User: An arginine juts from a loop of my target, a DUF7000 family protein from an unclassified Bartonella, at a site that also holds two adjacent methionines. What does a minibinder need there?

Target: MTDINKIIAAYSEQLKNPQIKAAYQYLIKFMMRLKGLFIRAEGENFTFGNVSPGYMDYSYFPFYNALVKQHGLRFGIVLNHQNMAFELWLMGQNMMIQKKFWRLFKTSPWMQNYSTMPRYSALEVQLLNQPDFNHEKELMENILQNALQYIGEILVFIESNTQT

Starting binder: NYYYMTEAEFKRKRQYLLSKYDALDAERDRLKAKKNPDQKAIKRVQRKMKTVAKQYDALVARFDSQ

Co-folded model of the target and the binder:
């Protein structure tokens, strides 16, 4: 049984370091600028949702085209705060959709290292780790290009492995 | 409401619901594979699967929002 006051005290102690707040604010604003880049590059092909800041775990923005939407799926560009890595997720609108597509993807090259279904997704790929935020323009372009390559492969796979 | 679900408790509850769903999914497949499938029994299993899936979604939402 966990005392909520103990948890809050731990949180407050960490916030005495002003770099924590500054880093989080930067990362959320970075995600907003990154969404802007994606819209400029792919806004005619995808519908984009709002950035979700998360709870210091995953910040992301969702997007979809007609193919994934008809299956109850959506993509996400995800910042994994604990690993400090950018990821591409394919998420279901509910558990039934997530599990259906997890079963489809779990033997694919993308999911080789996953023995169990991820918590929030049917598919996850790493776009970039160890990001250098001091070279933000290059970082964002690398995330975009890696994402577009995987998105293209995933869309072809979905079309080839699903019917109607 | 003042007590958090620990990550260990969440993982245990998540695994239980996933296992329950998998068992129902296997039963549905077994029923569908019969020469004369019992559509009433299949629908009953499908309703149970829906209920477990909703419980799973609620578990995840609760853990994320606590």
């Amino acid at each position: 049984m966990t005392d909520i006051n103990k948890i809050i005290a731990a949180y407050s102690e960490q916030l005495k370091n002003p770099q924590i707040k500054a880093a989080y604010q930067y990362l959320i604003k970075f995600m907003m600028r990154l969404k802007g880049l994606f819209i400029r590059a792919e806004g005619e092909n995808f519908t984009f949702g709002n950035v979700s800041p998360g709870y210091m775990d995953y910040s992301y923005f969702p997007f979809y085209n007609a193919l994934v939407k008809q299956h109850g799926l959506r993509f996400g560009i995800v910042l994994n705060h604990q690993n400090m890595a950018f990821e591409l997720w394919l998420m279901g609108q509910n558990m039934m959709i997530q599990k259906k597509f997890w079963r489809l993807f779990k033997t694919s090259p993308w999911m080789q290292n996953y023995s169990t279904m991820p918590r929030y997704s049917a598919l996850e790929v790493q776009l970039l780790n160890q990001p250098d935020f001091n070279h933000e323009k290059e970082l964002m372009e690398n995330i975009l290009q890696n994402a577009l390559q995987y998105i293209g492969e995933i869309l072809v796979f979905i079309e080839s492995n699903t019917q109607t | 409401n003042y007590y958090y679900m620990t990550e260990a408790e969440f993982k245990r509850k998540r695994q239980y619901l996933l296992s329950k769903y998998d068992a129902l999914d296997a039963e549905r497949d077994r029923l569908k594979a019969k020469k004369n499938p019992d559509q009433k029994a299949i629908k009953r299993v499908q309703r149970k699967m829906k209920t477990v899936a909703k419980q799973y979604d609620a578990l995840v939402a609760r853990f994320d929002s606590q």

Advisor: All structures and binding effects here are computed, with nothing measured. The binder lays two helices across the site. Substituted residues are always the binder's, and the partners they touch are the target's.

User: The first round makes Arg14→Gln, Lys50→Tyr and Ala53→Ile. Arg14 hydrogen-bonds to the Met117 and Pro118 backbone, Lys50 touches Met96, and Ala53 touches Met95 and Met96. Is the variant predicted to be a poorer binder?

Advisor: Yes, far poorer in the prediction, with no reliable placement. Lost backbone bonds or crowding at the methionines could be responsible.

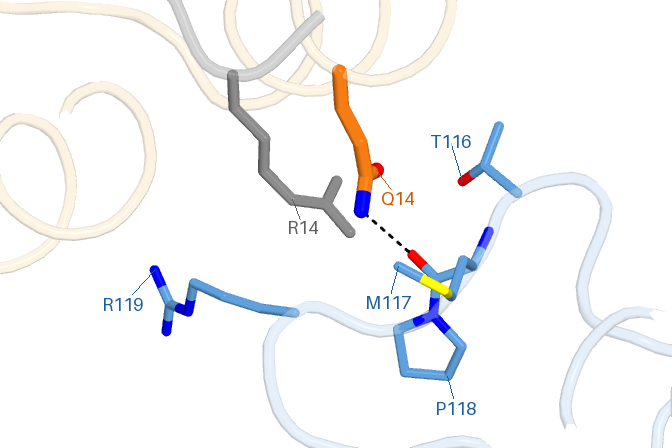
Arg14→Gln, old side chain gray and new orange, with target Thr116 through Arg119 in blue. Here and below, any dashes link polar atoms that lie close in one sampled model; the discussion ignores those that don't recur across predictions.

User: Arg14→Gln returns with Asp22→Glu and Asp64→Met. Asp22 forms salt bridges with Lys99 and Arg103, and Asp64 hydrogen-bonds to Tyr120. What happens to affinity?

Advisor: Predicted affinity drops sharply, and no clear pose emerges. Three polar contact points change together, so none takes the blame alone.

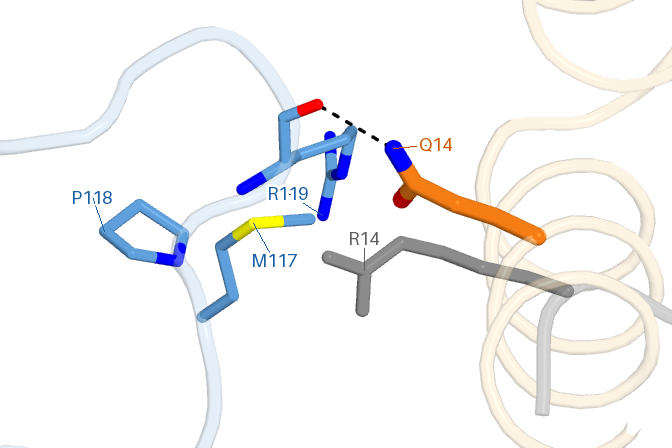
Arg14→Gln beside target Met117, Pro118 and Arg119.

User: Rank Lys11→Glu, Ala53→Gly and Val60→Ile against the start. Lys11 has no steady partner, Ala53 meets both methionines, and Val60 rests on Tyr120.

Advisor: The variant is predicted stronger and becomes the best design so far. Glu11 forms a salt bridge with Arg119, Gly53 grazes Met95, and Ile60 stays against Tyr120. The new charge pair plausibly helps, although binder Arg14 now sits near the like-charged Arg119.

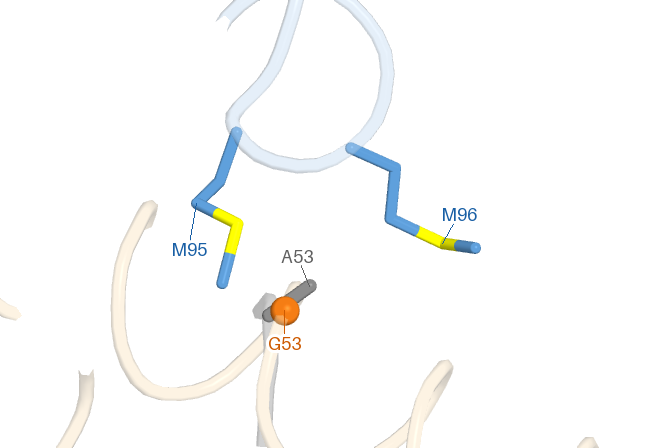
Ala53→Gly beside target Met95 and Met96.

User: Building on that, do Phe10→Leu, Lys40→Ala and Lys54→Arg weaken predicted binding? Phe10 leans on Arg119, and neither lysine has a steady partner.

Advisor: No, the prediction is about equal, and the substitutions are not kept. Leu10 still meets Arg119, suggesting that an aromatic ring is optional there.

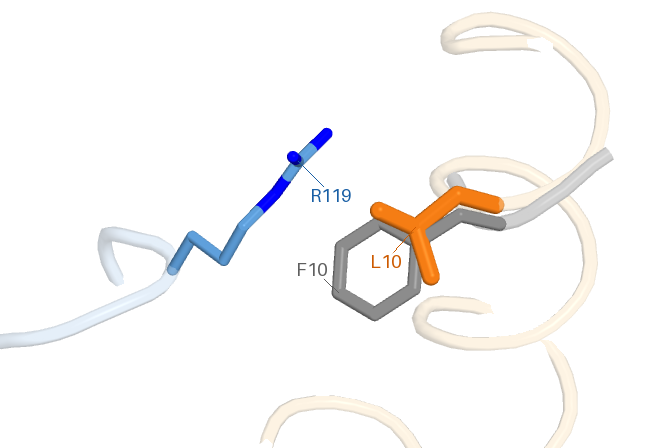
Phe10→Leu beside target Arg119.

User: What do Glu11→Trp, Gly53→Met and Asp57→Tyr do? Glu11 pairs with Arg119 and Gly53 grazes Met95, while Asp57 touches Asn94 and Met95 and hydrogen-bonds to the latter's backbone.

Advisor: They greatly lower computed affinity, leaving no dependable pose. Bulky side chains may fit poorly where two carboxylates had polar partners.

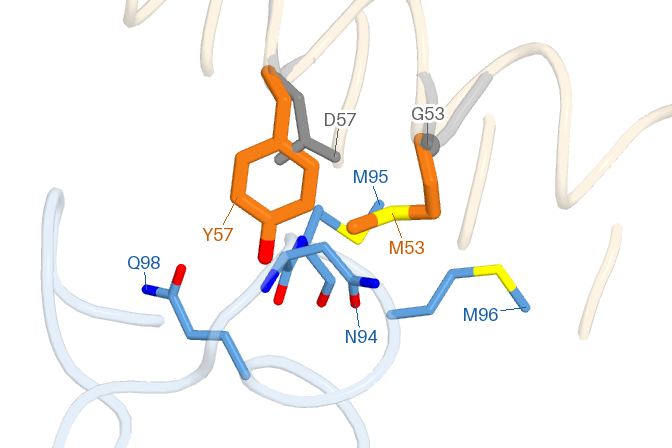
Asp57→Tyr and Gly53→Met with target Asn94, Met95 and Met96.

User: Rank Arg14→Trp, Lys50→Val and Asp57→Trp against the best design so far. Arg14 and Asp57 bond to target backbone, and Lys50 touches Met96.

Advisor: The best design so far is predicted to bind far more strongly. The variant has no convincing placement, perhaps because both helices lose their backbone anchors.

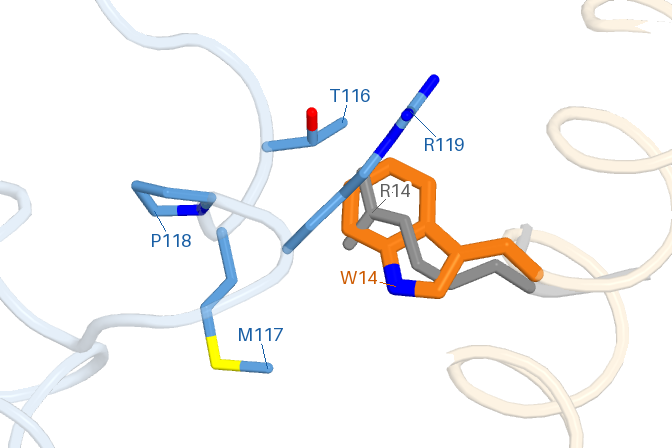
Arg14→Trp beside target Thr116 through Arg119.

User: Is a variant with Arg14→Trp, Tyr21→Phe and Asp22→Arg predicted to be poorer? Arg14 holds the loop backbone, Tyr21 covers Met95, Met96 and Lys99, and Asp22 pairs with Lys99.

Advisor: Yes, modelled binding is much poorer, and the pose is uncertain. Besides removing Arg14, this probably puts a positive charge against Lys99.

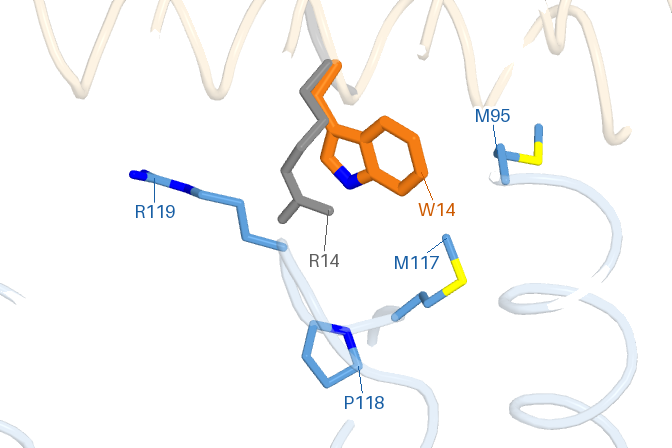
Arg14→Trp with target Met95, Met117, Pro118 and Arg119.

User: How do Asp22→Val, Ile60→Val and Asp64→Asn affect affinity? Asp22 pairs with Lys99, and the others contact Tyr120.

Advisor: Expected affinity falls steeply, with no trustworthy pose. The starting design accommodates Val60, so the lost salt bridge to Lys99 is a likelier suspect.

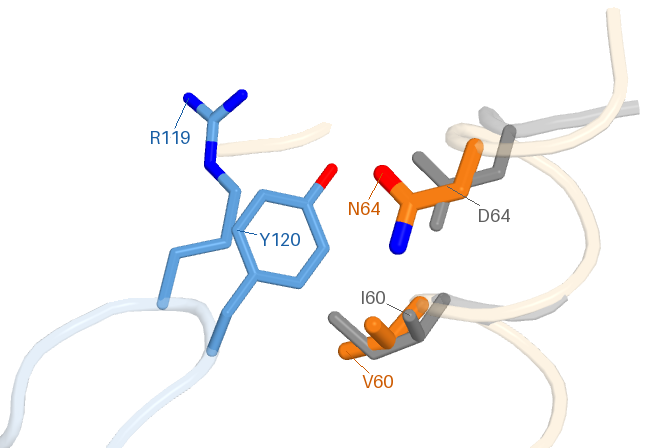
Asp64→Asn and Ile60→Val with target Arg119 and Tyr120.

User: Where do Tyr3→Glu, Thr51→Ala and Ile60→Met rank? Tyr3 brushes Thr2, Thr51 has no steady partner, and Ile60 rests on Tyr120.

Advisor: Predicted binding is about level with the best design so far, which stays. Glu3 and Ala51 make no lasting contact, while Met60 reaches Arg119 and Tyr120. Position 60 seems to accept several hydrophobic shapes.

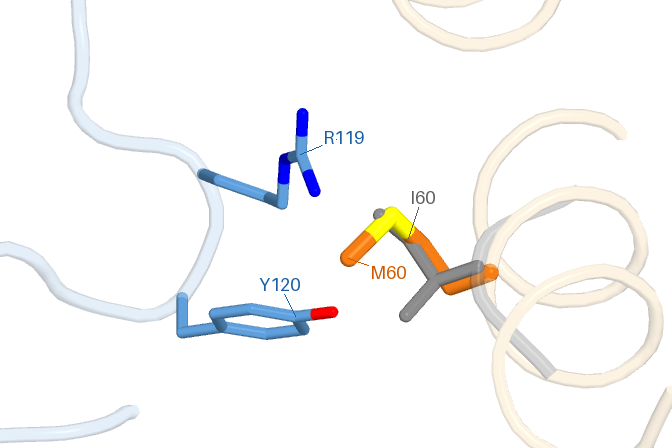
Ile60→Met beside target Arg119 and Tyr120.

User: Do Tyr3→Val, Phe10→Tyr and Asp22→Ile weaken modelled binding? The old residues meet Thr2 (lightly), Arg119 and Lys99, respectively.

Advisor: Yes, it is predicted far weaker, without a settled pose. Losing the Lys99 salt bridge is a likely cause, though it is not isolated.

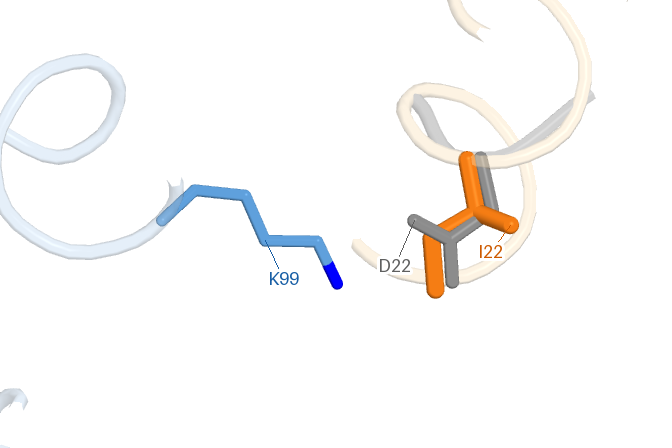
Asp22→Ile with target Lys99.

User: What do Phe10→Leu, Phe63→Tyr and Asp64→Asn do? Phe10 leans on Arg119, Phe63 skims Arg119 and Tyr120, and Asp64 hydrogen-bonds to Tyr120.

Advisor: They raise predicted affinity and are carried forward. All three positions keep their contacts, while binder Tyr4 gains packing against Thr2, and Glu7 against Arg119. Position 64 apparently needs no charge, which points to Asp22→Val in the earlier round containing Asn64.

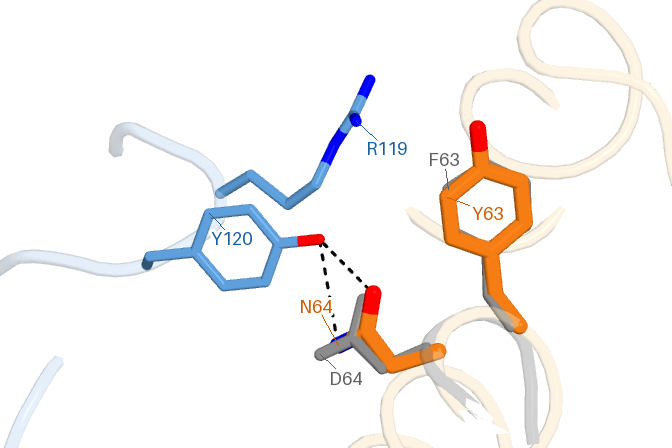
Asp64→Asn and Phe63→Tyr beside target Arg119 and Tyr120.

User: Rank Leu10→Glu, Glu11→Tyr and Asp57→His against that design. Leu10 and Glu11 engage Arg119, and Asp57 meets Asn94 and the Met95 backbone.

Advisor: The best design so far is computed to be far stronger. The variant cannot be placed reliably, possibly because two separate patches are disturbed at once.

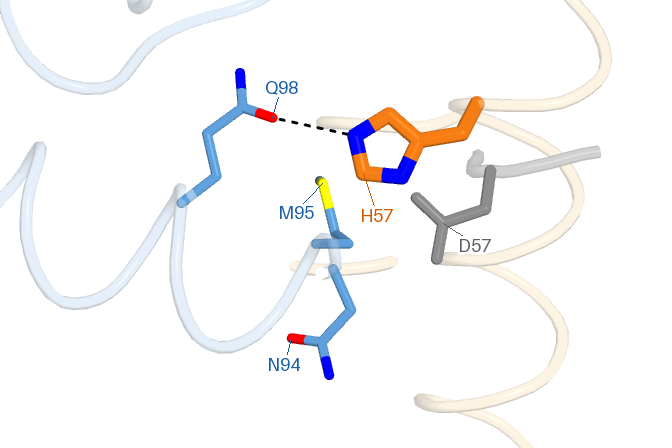
Asp57→His beside target Asn94, Met95 and Gln98.

User: Is predicted binding poorer with Tyr4→Arg, Glu7→Asp and Arg14→Ala? Tyr4 touches Thr2 and Ile7, Glu7 pairs with Arg119, and Arg14 holds the loop backbone.

Advisor: Yes, the prediction is much poorer, with no clear pose. Alanine cannot make arginine's side-chain hydrogen bonds, and aspartate may fall short of Arg119.

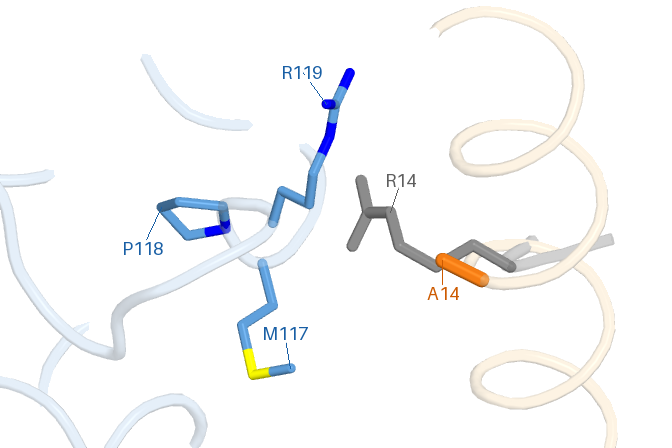
Arg14→Ala beside target Met117, Pro118 and Arg119.

User: What happens with Asp22→Thr, Asp25→Gln and Tyr56→Phe? Asp22 now pairs with Lys99 and Arg103, Asp25 pairs with Arg103, and Tyr56 lies against Met95.

Advisor: Modelled affinity plunges, and the placement is unreliable. Neutralizing two acids opposite a basic patch seems a likelier cause than losing a hydroxyl.

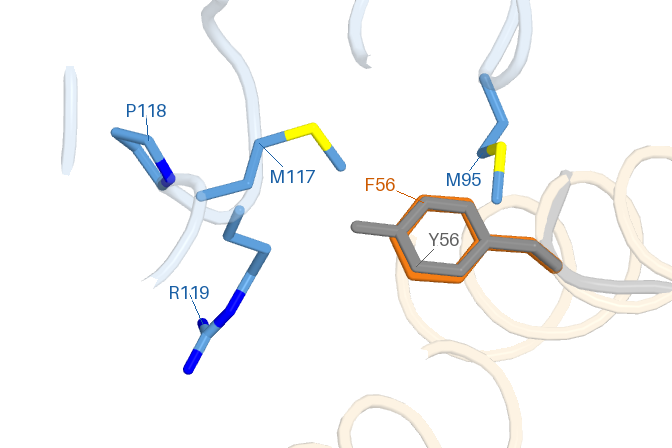
Tyr56→Phe with target Met95, Met117, Pro118 and Arg119.

User: Where do Gly53→Leu, Tyr63→Ile and Asn64→Asp rank? Gly53 grazes Met95, Tyr63 skims Arg119 and Tyr120, and Asn64 hydrogen-bonds to Tyr120.

Advisor: Far below the best design so far in predicted binding. The binder shifts: Leu53 presses on both methionines, Ile63 meets target Tyr60 and Tyr120, and Asp64 only brushes target Tyr60. Binder Tyr21 also loses Met96. Since earlier designs tolerate Asp64, leucine's bulk may be displacing the helix.

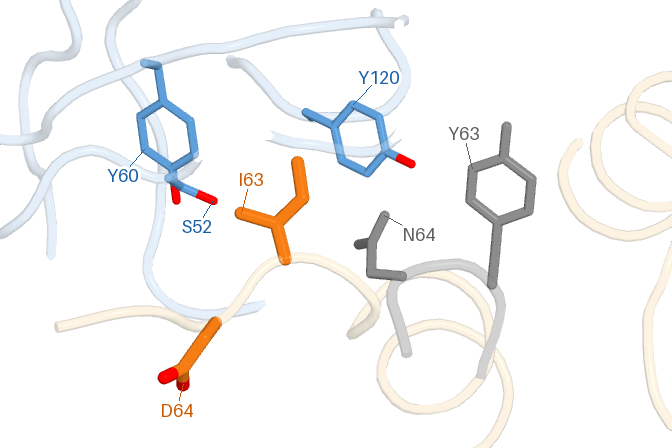
Asn64→Asp and Tyr63→Ile with target Ser52, Tyr60 and Tyr120.

User: Do Glu7→Arg, Ile60→Val and Tyr63→Leu weaken computed binding? Glu7 pairs with Arg119, Ile60 rests on Tyr120, and Tyr63 skims both.

Advisor: Yes, predicted binding is far weaker, with no dependable pose. Arg7 probably repels Arg119, and the smaller side chains may loosen packing.

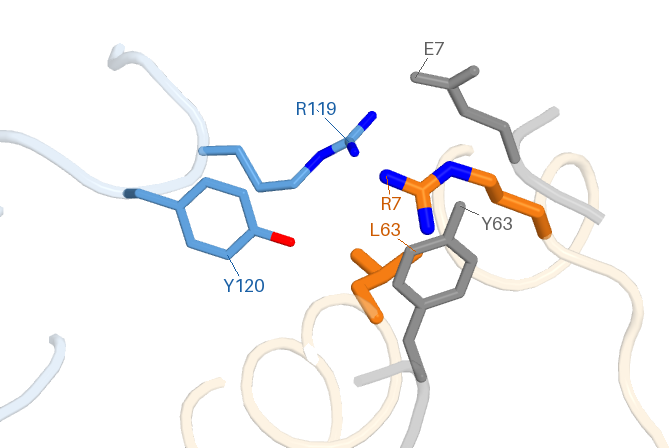
Glu7→Arg and Tyr63→Leu with target Arg119 and Tyr120.

User: What do Gln15→Asn, Leu18→Asn and Asp57→Thr do to affinity? Gln15 brushes Thr116, Leu18 touches Met117, and Asp57 holds the Met95 backbone.

Advisor: They lower predicted affinity by a wide margin. Asn18 hydrogen-bonds to Lys99, but Asn15 and Thr57 lack steady partners, and binder Arg14 loses its Pro118 bond. One new hydrogen bond probably cannot repay the lost packing and backbone bonds.

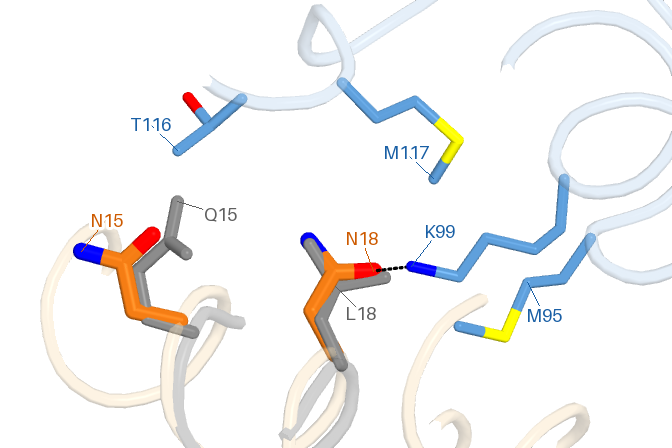
Leu18→Asn and Gln15→Asn beside target Met95, Lys99, Thr116 and Met117.

User: Rank Tyr2→Gly, Lys13→Arg and Ala23→Pro. None of the old residues has a steady partner.

Advisor: The variant is predicted stronger and is kept. The new residues have no steady partners either. Binder Asp29 gains a salt bridge to Arg103 as Asp22 lets go of that arginine, and Tyr4 leaves Thr2. These contacts do not clearly explain the gain.

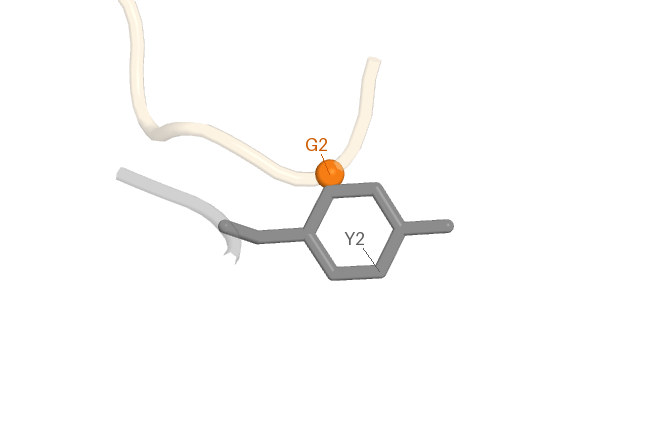
Tyr2→Gly, with no target residue close enough to draw.

User: Which design is best overall?

Advisor: That one, predicted to bind far better than the start. It carries Tyr2→Gly, Phe10→Leu, Lys11→Glu, Lys13→Arg, Ala23→Pro, Ala53→Gly, Val60→Ile, Phe63→Tyr and Asp64→Asn.

Final binder: NGYYMTEAELERRRQYLLSKYDPLDAERDRLKAKKNPDQKAIKRVQRKMKTVGKQYDALIARYNSQ

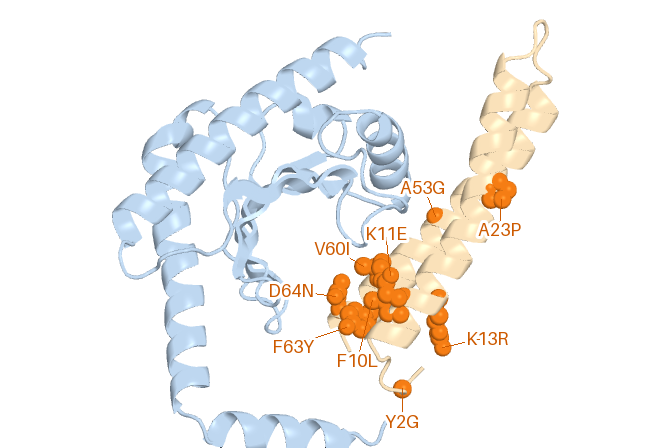
The final complex, target pale blue and binder pale orange, with side chains that differ from the start as orange spheres.

User: What does this target want from a binder?

Advisor: The predictions favor surrounding target Arg119 with glutamates at binder positions 7 and 11 and a hydrophobic residue at 10. They favor Arg14 and Asp57 for bonding to target backbone, and aspartates at 22, 25 and 29 facing Lys99 and Arg103. Binder Tyr21 and Tyr56 cover Met95, with a tiny residue at 53. Target Tyr120 suits a hydrophobic side chain at 60 and a hydrogen-bonding one at 64.

Because substitutions come in groups, each preference is an inference. Still, every round that replaces Arg14, Asp22 or Asp57, or puts bulk at 53, is predicted far worse. Avoid those changes, along with new positive charges facing Arg119 or Lys99.